# Mutating an antibody against a PilZ domain-containing protein

Our target is a PilZ domain-containing protein from Rhodanobacteraceae, possibly a single domain of it: MTAKVIPLEQRRAPRKRAAASPLVTDTISARPLGHLCNLSASGVLLIAPGRPRSEAVFQVRLPLGESPAAAIELGLQEQWHQAANAGQVWVGYRIIAIAPQDAVTLVQWLQRA

We start from this antibody Fv, with each chain numbered sequentially: VH: QVQLQESGPGLVKPSETLSLTCTVSGFSRSKKALHWVRQAPGKGLEWLGVIYGDGDTDYNTPFTSRLTISVDTSKNQFSLKLSSVTAADTAVYYCARSDETALEHWGQGTLVTVSS VL: EIVLTQSPDFQSVTPKEKVTITCRASQSILGALHWYQQKPDQSPKLLIKHASTLQSGIPSRFSGSGSGTDFTLTINSLEAEDAATYYCQQDFSYTLTFGQGTKLEIK

A model of the two together, with the target as the first chain:
Amino acid sequence: MTAKVIPLEQRRAPRKRAAASPLVTDTISARPLGHLCNLSASGVLLIAPGRPRSEAVFQVRLPLGESPAAAIELGLQEQWHQAANAGQVWVGYRIIAIAPQDAVTLVQWLQRA
Amino acid sequence: QVQLQESGPGLVKPSETLSLTCTVSGFSRSKKALHWVRQAPGKGLEWLGVIYGDGDTDYNTPFTSRLTISVDTSKNQFSLKLSSVTAADTAVYYCARSDETALEHWGQGTLVTVSS
Amino acid sequence: EIVLTQSPDFQSVTPKEKVTITCRASQSILGALHWYQQKPDQSPKLLIKHASTLQSGIPSRFSGSGSGTDFTLTINSLEAEDAATYYCQQDFSYTLTFGQGTKLEIK
């Protein structure tokens, strides 16, 4: 019986699913980027209804609950995108900027069941 | 406490351009999306389009050739122009605002009648 | 285009009864479904955002549920003031769409 091999990328910070699938928006324009699928301490996965915007870097607002205080702001850099069903697109981002108070909010959110 | 107010002529002749203005108070343009929605008499709601804080727009597909949404940030106003109107464009026109998702704030609406 | 189909189109209901209105999307819209109330000669009013989040000032007898393609608005113990037309709306796509509406009357 061969032991299951875990690829290195599966050993990174664990991803937590965002069951509410909140909309992630550009903080300056309010233009939508897509809906949150999951995130970790270092990465964000969105599903978008079409091709990603041409910019590679965004400042975004990400609601992590119903309260305005539960929203965080992130700098995101696109790492990859891939076609999904029905013209949708998966887009993977790296977190490249986060203010200290928002980082605390993110860590608390990730630690909840 | 966001307030939205539509204004413009209530009567427009066929083939002319329908032009409406929405005045927004308490709005921060850099964080909000501004929409136009219409409702023909006795009918449901029909989304027309949106303008974002950076001036980008998305239009409902049937209107892409006739519709222009623009903003004048110095006056806290945004506007709708719909060219080549017909009787089918008779409706109550609403402006609405989205802070993130959903249309949270609506104007009172203004009836526009297209009549030959 | 994402089509939203509401059911029923019309319902006449006795006060204090439970009312269920459904909205079906032509493709998955995750939780990006919102509910509005429109009383005669008034602007639409947002009731529920993101399938289940009740808005401030909306009575607790209103609730929403669902995800993916099937969504439900529930009015528990209907009041006379709830006579209105109800719309679902999606913003999953860059182009927003509304359901055709459900008109609710009180017997």

The structures and binding effects are all computed predictions, which only experiments could confirm.

## Heavy-chain G53L and light-chain A32G

Let's begin with two small residues. Heavy-chain Gly53, in CDR-H2, shares a backbone hydrogen bond with target Ser29, while light-chain Ala32, in CDR-L1, grazes target His35.

The mutant scores above the starting design and becomes our reference, the design we build on and compare against. Leu53 keeps the hydrogen bond and rests against target Ser29 and Ala30. That added packing plausibly helps, although contacts shift elsewhere too, and we cannot separate the two mutations.

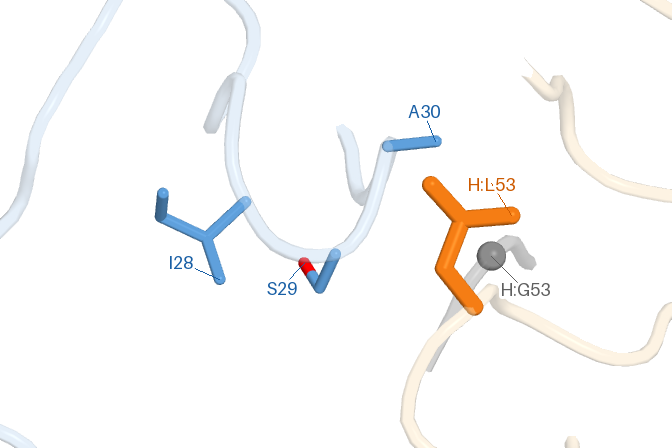
Heavy-chain G53L, with the old residue in gray, the new in orange, and target Ile28, Ser29 and Ala30 in blue. Only one of the repeated predictions is pictured each time, with dashes for its possible hydrogen bonds; a bond that most other predictions lack is treated as absent in the text.

## Heavy-chain T101Q

Now to CDR-H3, where heavy-chain Thr101 lies against target Pro32. With glutamine here, the design scores above the reference, and we carry the mutation forward. Gln101 touches target Leu23 as well as Pro32, so the likely benefit is a longer side chain that spans two nonpolar residues.

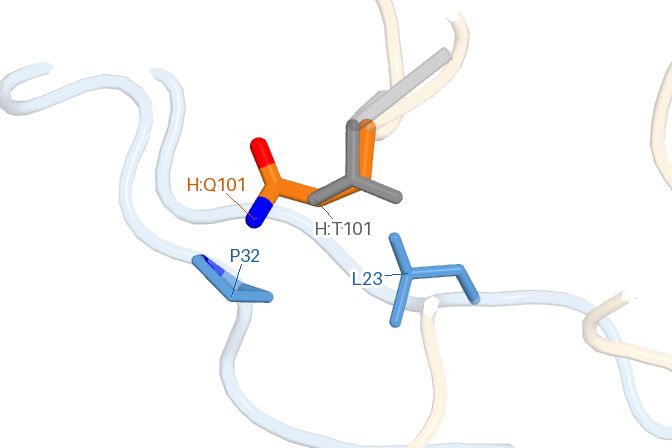
Heavy-chain T101Q beside target Leu23 and Pro32.

## Light-chain I29V and D91I

Light-chain Ile29 has no lasting contact with the target, whereas Asp91, in CDR-L3, hydrogen-bonds to target His35.

This pair scores above the reference, so both mutations stay. Val29 remains out of contact, and Ile91 trades the hydrogen bond for contact with target Leu23. Light-chain Phe92 also reaches target Pro49. Perhaps it helps to remove a charge near nonpolar surface, since a carboxylate is costly to strip of water, but either mutation could contribute.

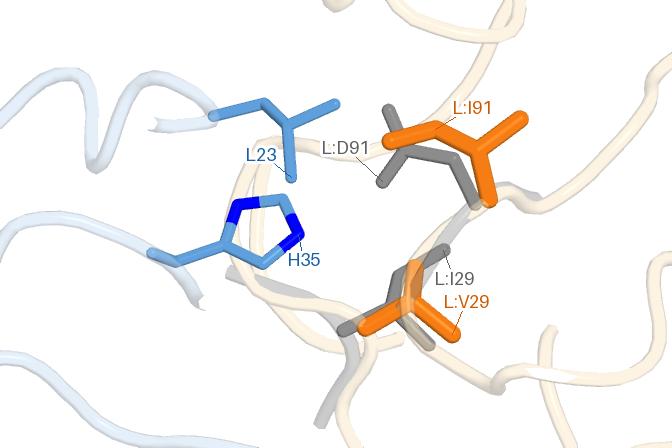
Light-chain D91I and I29V with target Leu23 and His35.

## Heavy-chain Y52W and light-chain L96S

Heavy-chain Tyr52, in CDR-H2, lies along target Ala30, Arg31 and Pro32. Light-chain Leu96, in CDR-L3, does not consistently touch the target.

The result scores below the reference. Trp52 meets the same target residues, and Ser96 adds none, so the contacts offer no explanation. The larger ring may fit awkwardly, or serine may support its loop less well.

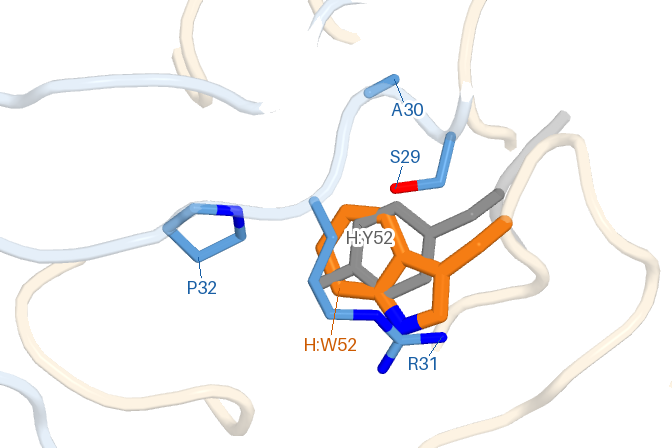
Heavy-chain Y52W against target Ser29 through Pro32.

## Heavy-chain Y52W alone

What if we change only heavy-chain Tyr52, on that same stretch of target from Ala30 to Pro32?

This mutant also scores below the reference. Tryptophan retains the tyrosine's partners, and light-chain Ile91 gains a contact with target His35. So the substitution itself carries a cost in these surroundings, possibly because its bulk alters how the neighboring loops sit.

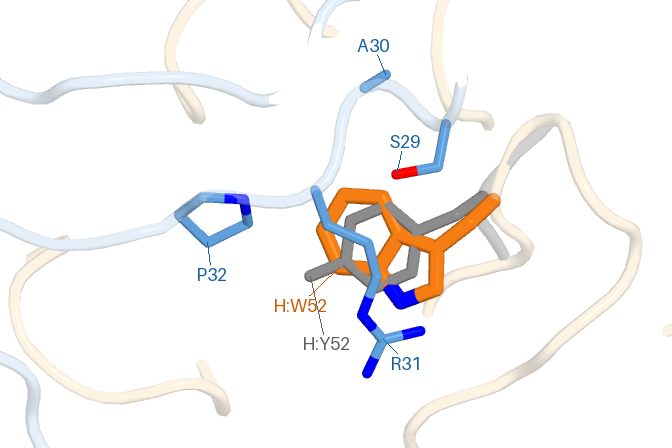
Heavy-chain Y52W with target Ser29, Ala30, Arg31 and Pro32.

## Heavy-chain L53S and light-chain Q27T

Recall that heavy-chain Leu53 covers target Ser29 and Ala30. Light-chain Gln27, in CDR-L1, just brushes target Ala86 and Gln88.

Together, serine and threonine score below the reference. Ser53 preserves the backbone hydrogen bond and the contact with target Ser29 but loses Ala30, while Thr27 falls out of contact. Reduced packing is a reasonable explanation, though we cannot assign it to one site.

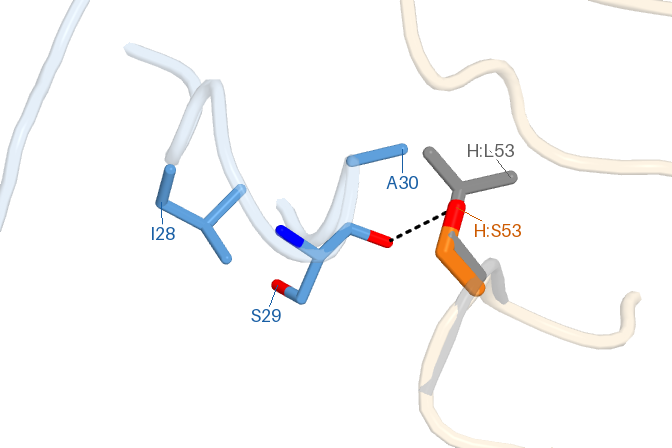
Heavy-chain L53S next to target Ile28, Ser29 and Ala30.

## Heavy-chain K32Y and light-chain F92Y

Here we introduce two tyrosines. Heavy-chain Lys32, in CDR-H1, has no regular partner on the target; light-chain Phe92, in CDR-L3, nestles against target His35, Pro49 and Gln88.

We get a design that scores below the reference. Tyr92 hydrogen-bonds to target Gln88, and Tyr32 skims target Ala30, which heavy-chain Leu53 stops covering. The new bond may not repay that loss, or the cost of taking a hydroxyl out of water.

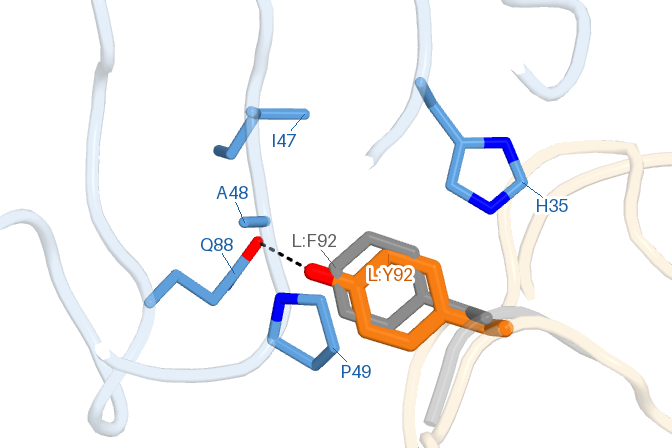
Light-chain F92Y among target His35, Ile47, Ala48, Pro49 and Gln88.

## Light-chain G31Q and Y94E

Light-chain Gly31, in CDR-L1, makes only glancing contact with target Ala20, and Tyr94, in CDR-L3, leans on target Pro49.

The mutant scores below the reference. Gln31 now settles against target Ala20, but Glu94 scarcely reaches target Arg31 and Pro49. Aromatic rings stack well on proline, so losing the ring may outweigh the gain. Notice also that putting an acid near an arginine does not guarantee a salt bridge.

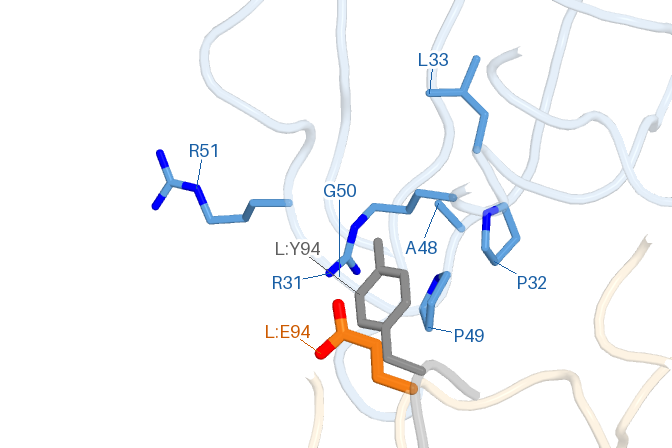
Light-chain Y94E with target Arg31 through Leu33 and Ala48 through Arg51.

## Heavy-chain Q101G and light-chain G32A

Heavy-chain Gln101 spans target Leu23 and Pro32, and light-chain Gly32 grazes target His35. We remove the first side chain and restore alanine at the second site.

That combination scores below the reference. Gly101 keeps only a faint contact with target Leu23, while Ala32 meets His35 much as glycine does. This fits the idea that reach matters at heavy-chain 101, though the alanine may share responsibility.

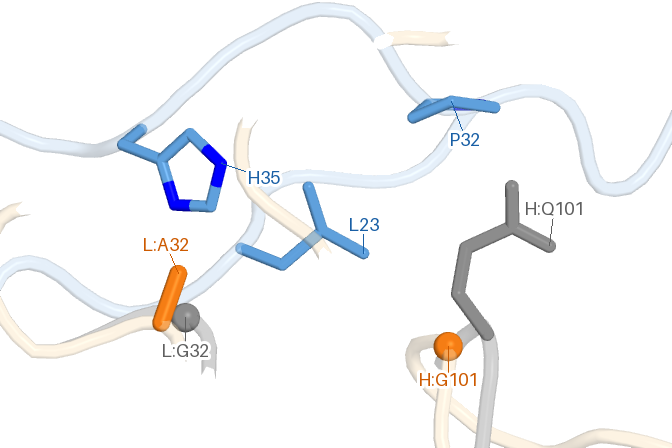
Heavy-chain Q101G and light-chain G32A with target Leu23, Pro32 and His35.

## Heavy-chain Y52S

Back to heavy-chain Tyr52 and its partners, target Ala30, Arg31 and Pro32. Serine offers a hydroxyl without the ring.

This single mutant scores far below the reference. Its position on the target cannot be modelled with confidence, so we have no new contacts to interpret. The natural inference is that the ring anchors the interface.

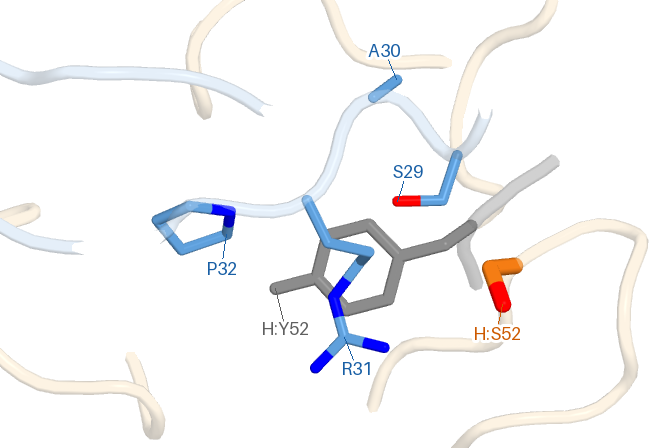
Heavy-chain Y52S shown with target Ser29 through Pro32.

## Heavy-chain D54T and D56E

Consider two acids in CDR-H2. Heavy-chain Asp54 touches target Ser29, and Asp56 forms salt bridges with target Arg31 and Arg53.

The mutant scores about level with the reference, which we keep. Thr54 extends its contact to target Ile28, while Glu56 holds target Arg31 and lets go of Arg53. A packing gain may offset an electrostatic loss, or neither may matter much.

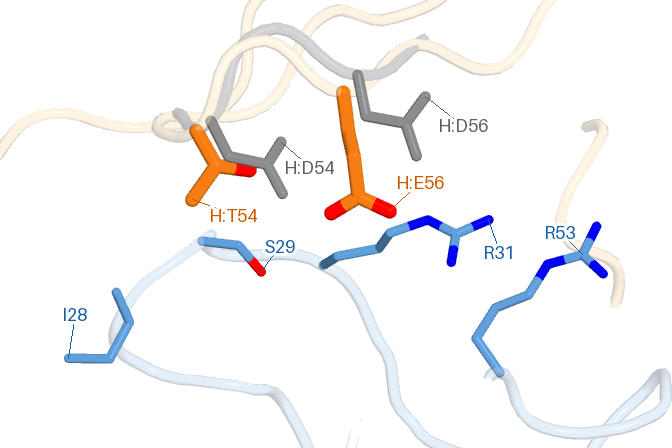
Heavy-chain D54T and D56E with target Ile28, Ser29, Arg31 and Arg53.

## Heavy-chain L53V and light-chain Y94W

Next we shrink heavy-chain Leu53, on target Ser29 and Ala30, and enlarge light-chain Tyr94, on target Pro49.

Mutant and reference score roughly alike, and neither mutation is adopted. Val53 keeps the backbone hydrogen bond but gives up target Ala30; Trp94 spreads across target Pro32, Leu33, Ala48 and Pro49. The broader ring could be compensating for the shorter aliphatic side chain.

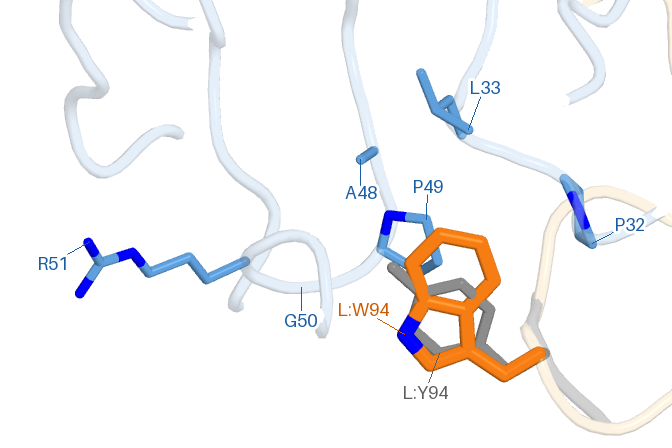
Light-chain Y94W beside target Pro32, Leu33 and Ala48 through Arg51.

## Light-chain S28Y and L30I

In CDR-L1, light-chain Ser28 lightly touches target Gln88, and Leu30 sits against target Ser21 and His35.

With both changed, the design scores far below the reference. Tyr28 finds no stable partner, Ile30 keeps target His35 but exchanges Ser21 for Ile47, and heavy-chain Gln101 loses target Pro32. Added bulk or altered branching may reposition this loop enough to disturb the wider interface.

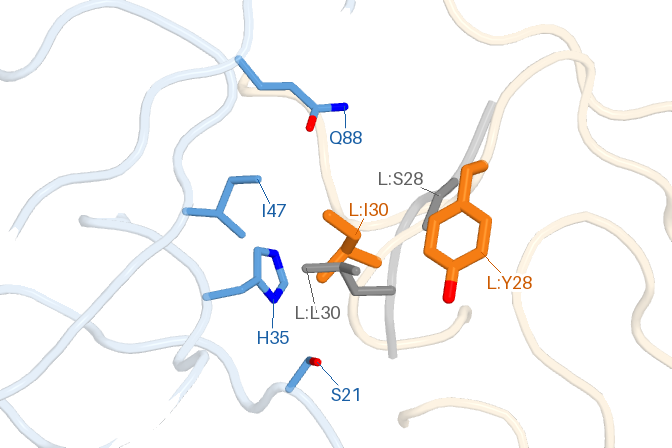
Light-chain L30I and S28Y with target Ser21, His35, Ile47 and Gln88.

## Heavy-chain L53G and light-chain F92Y

Now we return heavy-chain Leu53, on target Ser29 and Ala30, to glycine. We also add a hydroxyl to light-chain Phe92, which meets target His35, Pro49 and Gln88.

The pair scores far below the reference. Gly53 retains only its backbone hydrogen bond, while Tyr92 keeps the ring's contacts and hydrogen-bonds to target Gln88. The drop exceeds that of the earlier F92Y mutant, which points toward the missing leucine, although neither mutant isolates it.

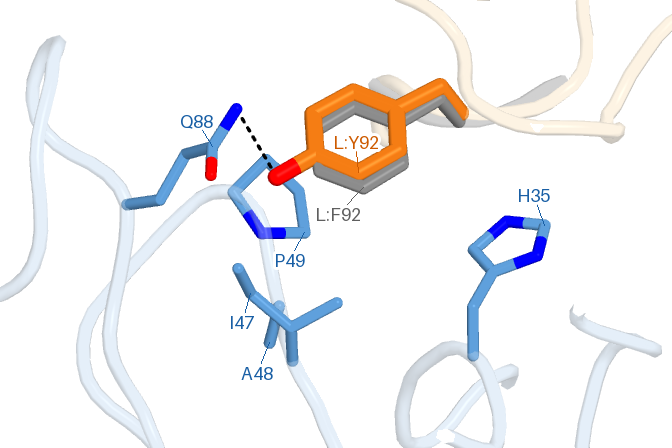
Light-chain F92Y with target His35, Ile47 through Pro49, and Gln88.

## Heavy-chain Y52S and D58Q

Both of these heavy-chain residues engage target Arg31: Tyr52 lies along it and its neighbors, and Asp58 forms a salt bridge to it.

This mutant scores far below the reference, and the antibody shifts on the target. Ser52 hydrogen-bonds to the backbone of target Ser54, Gln58 only brushes target Arg53, and heavy-chain Leu53 loses its hold on target Ser29 and Ala30. Since Y52S alone causes a large drop, the missing ring could suffice, and we learn little about D58Q.

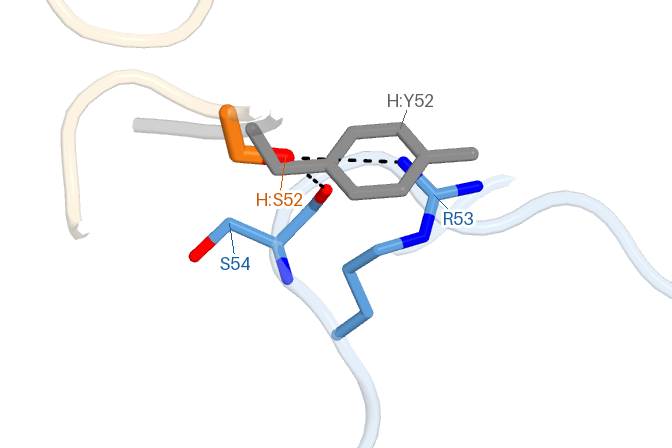
Heavy-chain Y52S near target Arg53 and Ser54, with the old antibody overlaid on the new pose.

## Heavy-chain Y52W and light-chain I91G

Suppose we enlarge heavy-chain Tyr52, on target Ala30 through Pro32, while removing the side chain of light-chain Ile91, on target Leu23.

The mutant scores above the reference, and we adopt both mutations. Trp52 keeps the same partners, while Gly91 has no persistent target contact. Elsewhere, heavy-chain Leu53 gains target Ile28 and light-chain Tyr94 gains target Pro32, though heavy-chain Asp54 leaves target Ser29.

Remember that Y52W alone scores below the same reference, so I91G makes the difference when tryptophan is present. Glycine may give the loops room to settle around the larger ring. We do not know what it would do alone.

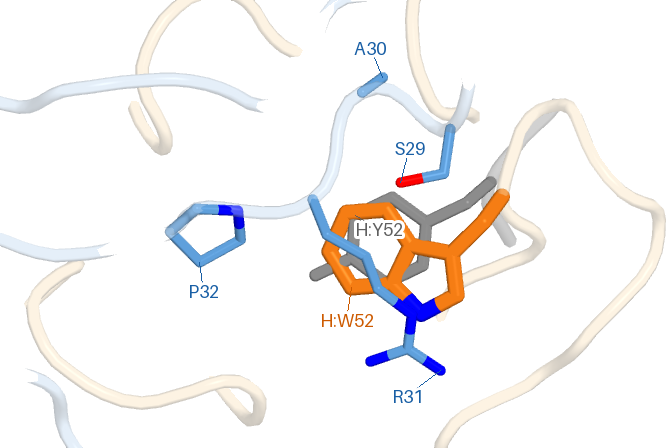
Heavy-chain Y52W alongside target Ser29, Ala30, Arg31 and Pro32.

## Heavy-chain Y52W, G53L and T101Q with light-chain I29V, A32G and D91G

These accumulated mutations give our best design, which scores far above the start and has a confidently predicted interface.

Here is its sequence: VH: QVQLQESGPGLVKPSETLSLTCTVSGFSRSKKALHWVRQAPGKGLEWLGVIWLDGDTDYNTPFTSRLTISVDTSKNQFSLKLSSVTAADTAVYYCARSDEQALEHWGQGTLVTVSS VL: EIVLTQSPDFQSVTPKEKVTITCRASQSVLGGLHWYQQKPDQSPKLLIKHASTLQSGIPSRFSGSGSGTDFTLTINSLEAEDAATYYCQQGFSYTLTFGQGTKLEIK

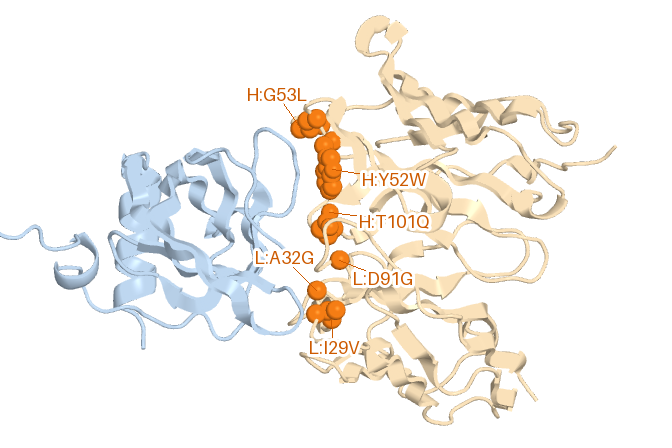
The whole final complex, with the target in pale blue, the antibody in pale orange, and side chains that differ from the start as orange spheres.

So what does this target want from a binder? First, the predictions favor close packing along the target loop from Ile28 to Pro32. That means an aromatic ring at heavy-chain 52 and a nonpolar side chain at heavy-chain 53, where leucine is best supported and the backbone pairs with target Ser29. Glutamine at heavy-chain 101 supplies the reach to span target Leu23 and Pro32.

Acids complement the target's arginines: heavy-chain Asp56 meets target Arg31 and Arg53, heavy-chain Asp58 meets Arg31, and heavy-chain Glu100 meets Arg61. Their individual contributions remain untested.

On the light chain, the predictions favor keeping Leu30 and Phe92 against target His35, a small Ser28 beside target Gln88, and an aromatic residue at 94 against target Pro32 and Pro49. Most of that evidence comes from paired mutations.

Finally, the predictions argue against removing the ring at heavy-chain 52 and, less directly, against very small residues at heavy-chain 53 or 101, tyrosine at light-chain 92, glutamate at light-chain 94, and the light-chain S28Y and L30I pair. They also favor choosing side chains together: tryptophan at heavy-chain 52 comes out ahead here only with glycine at light-chain 91.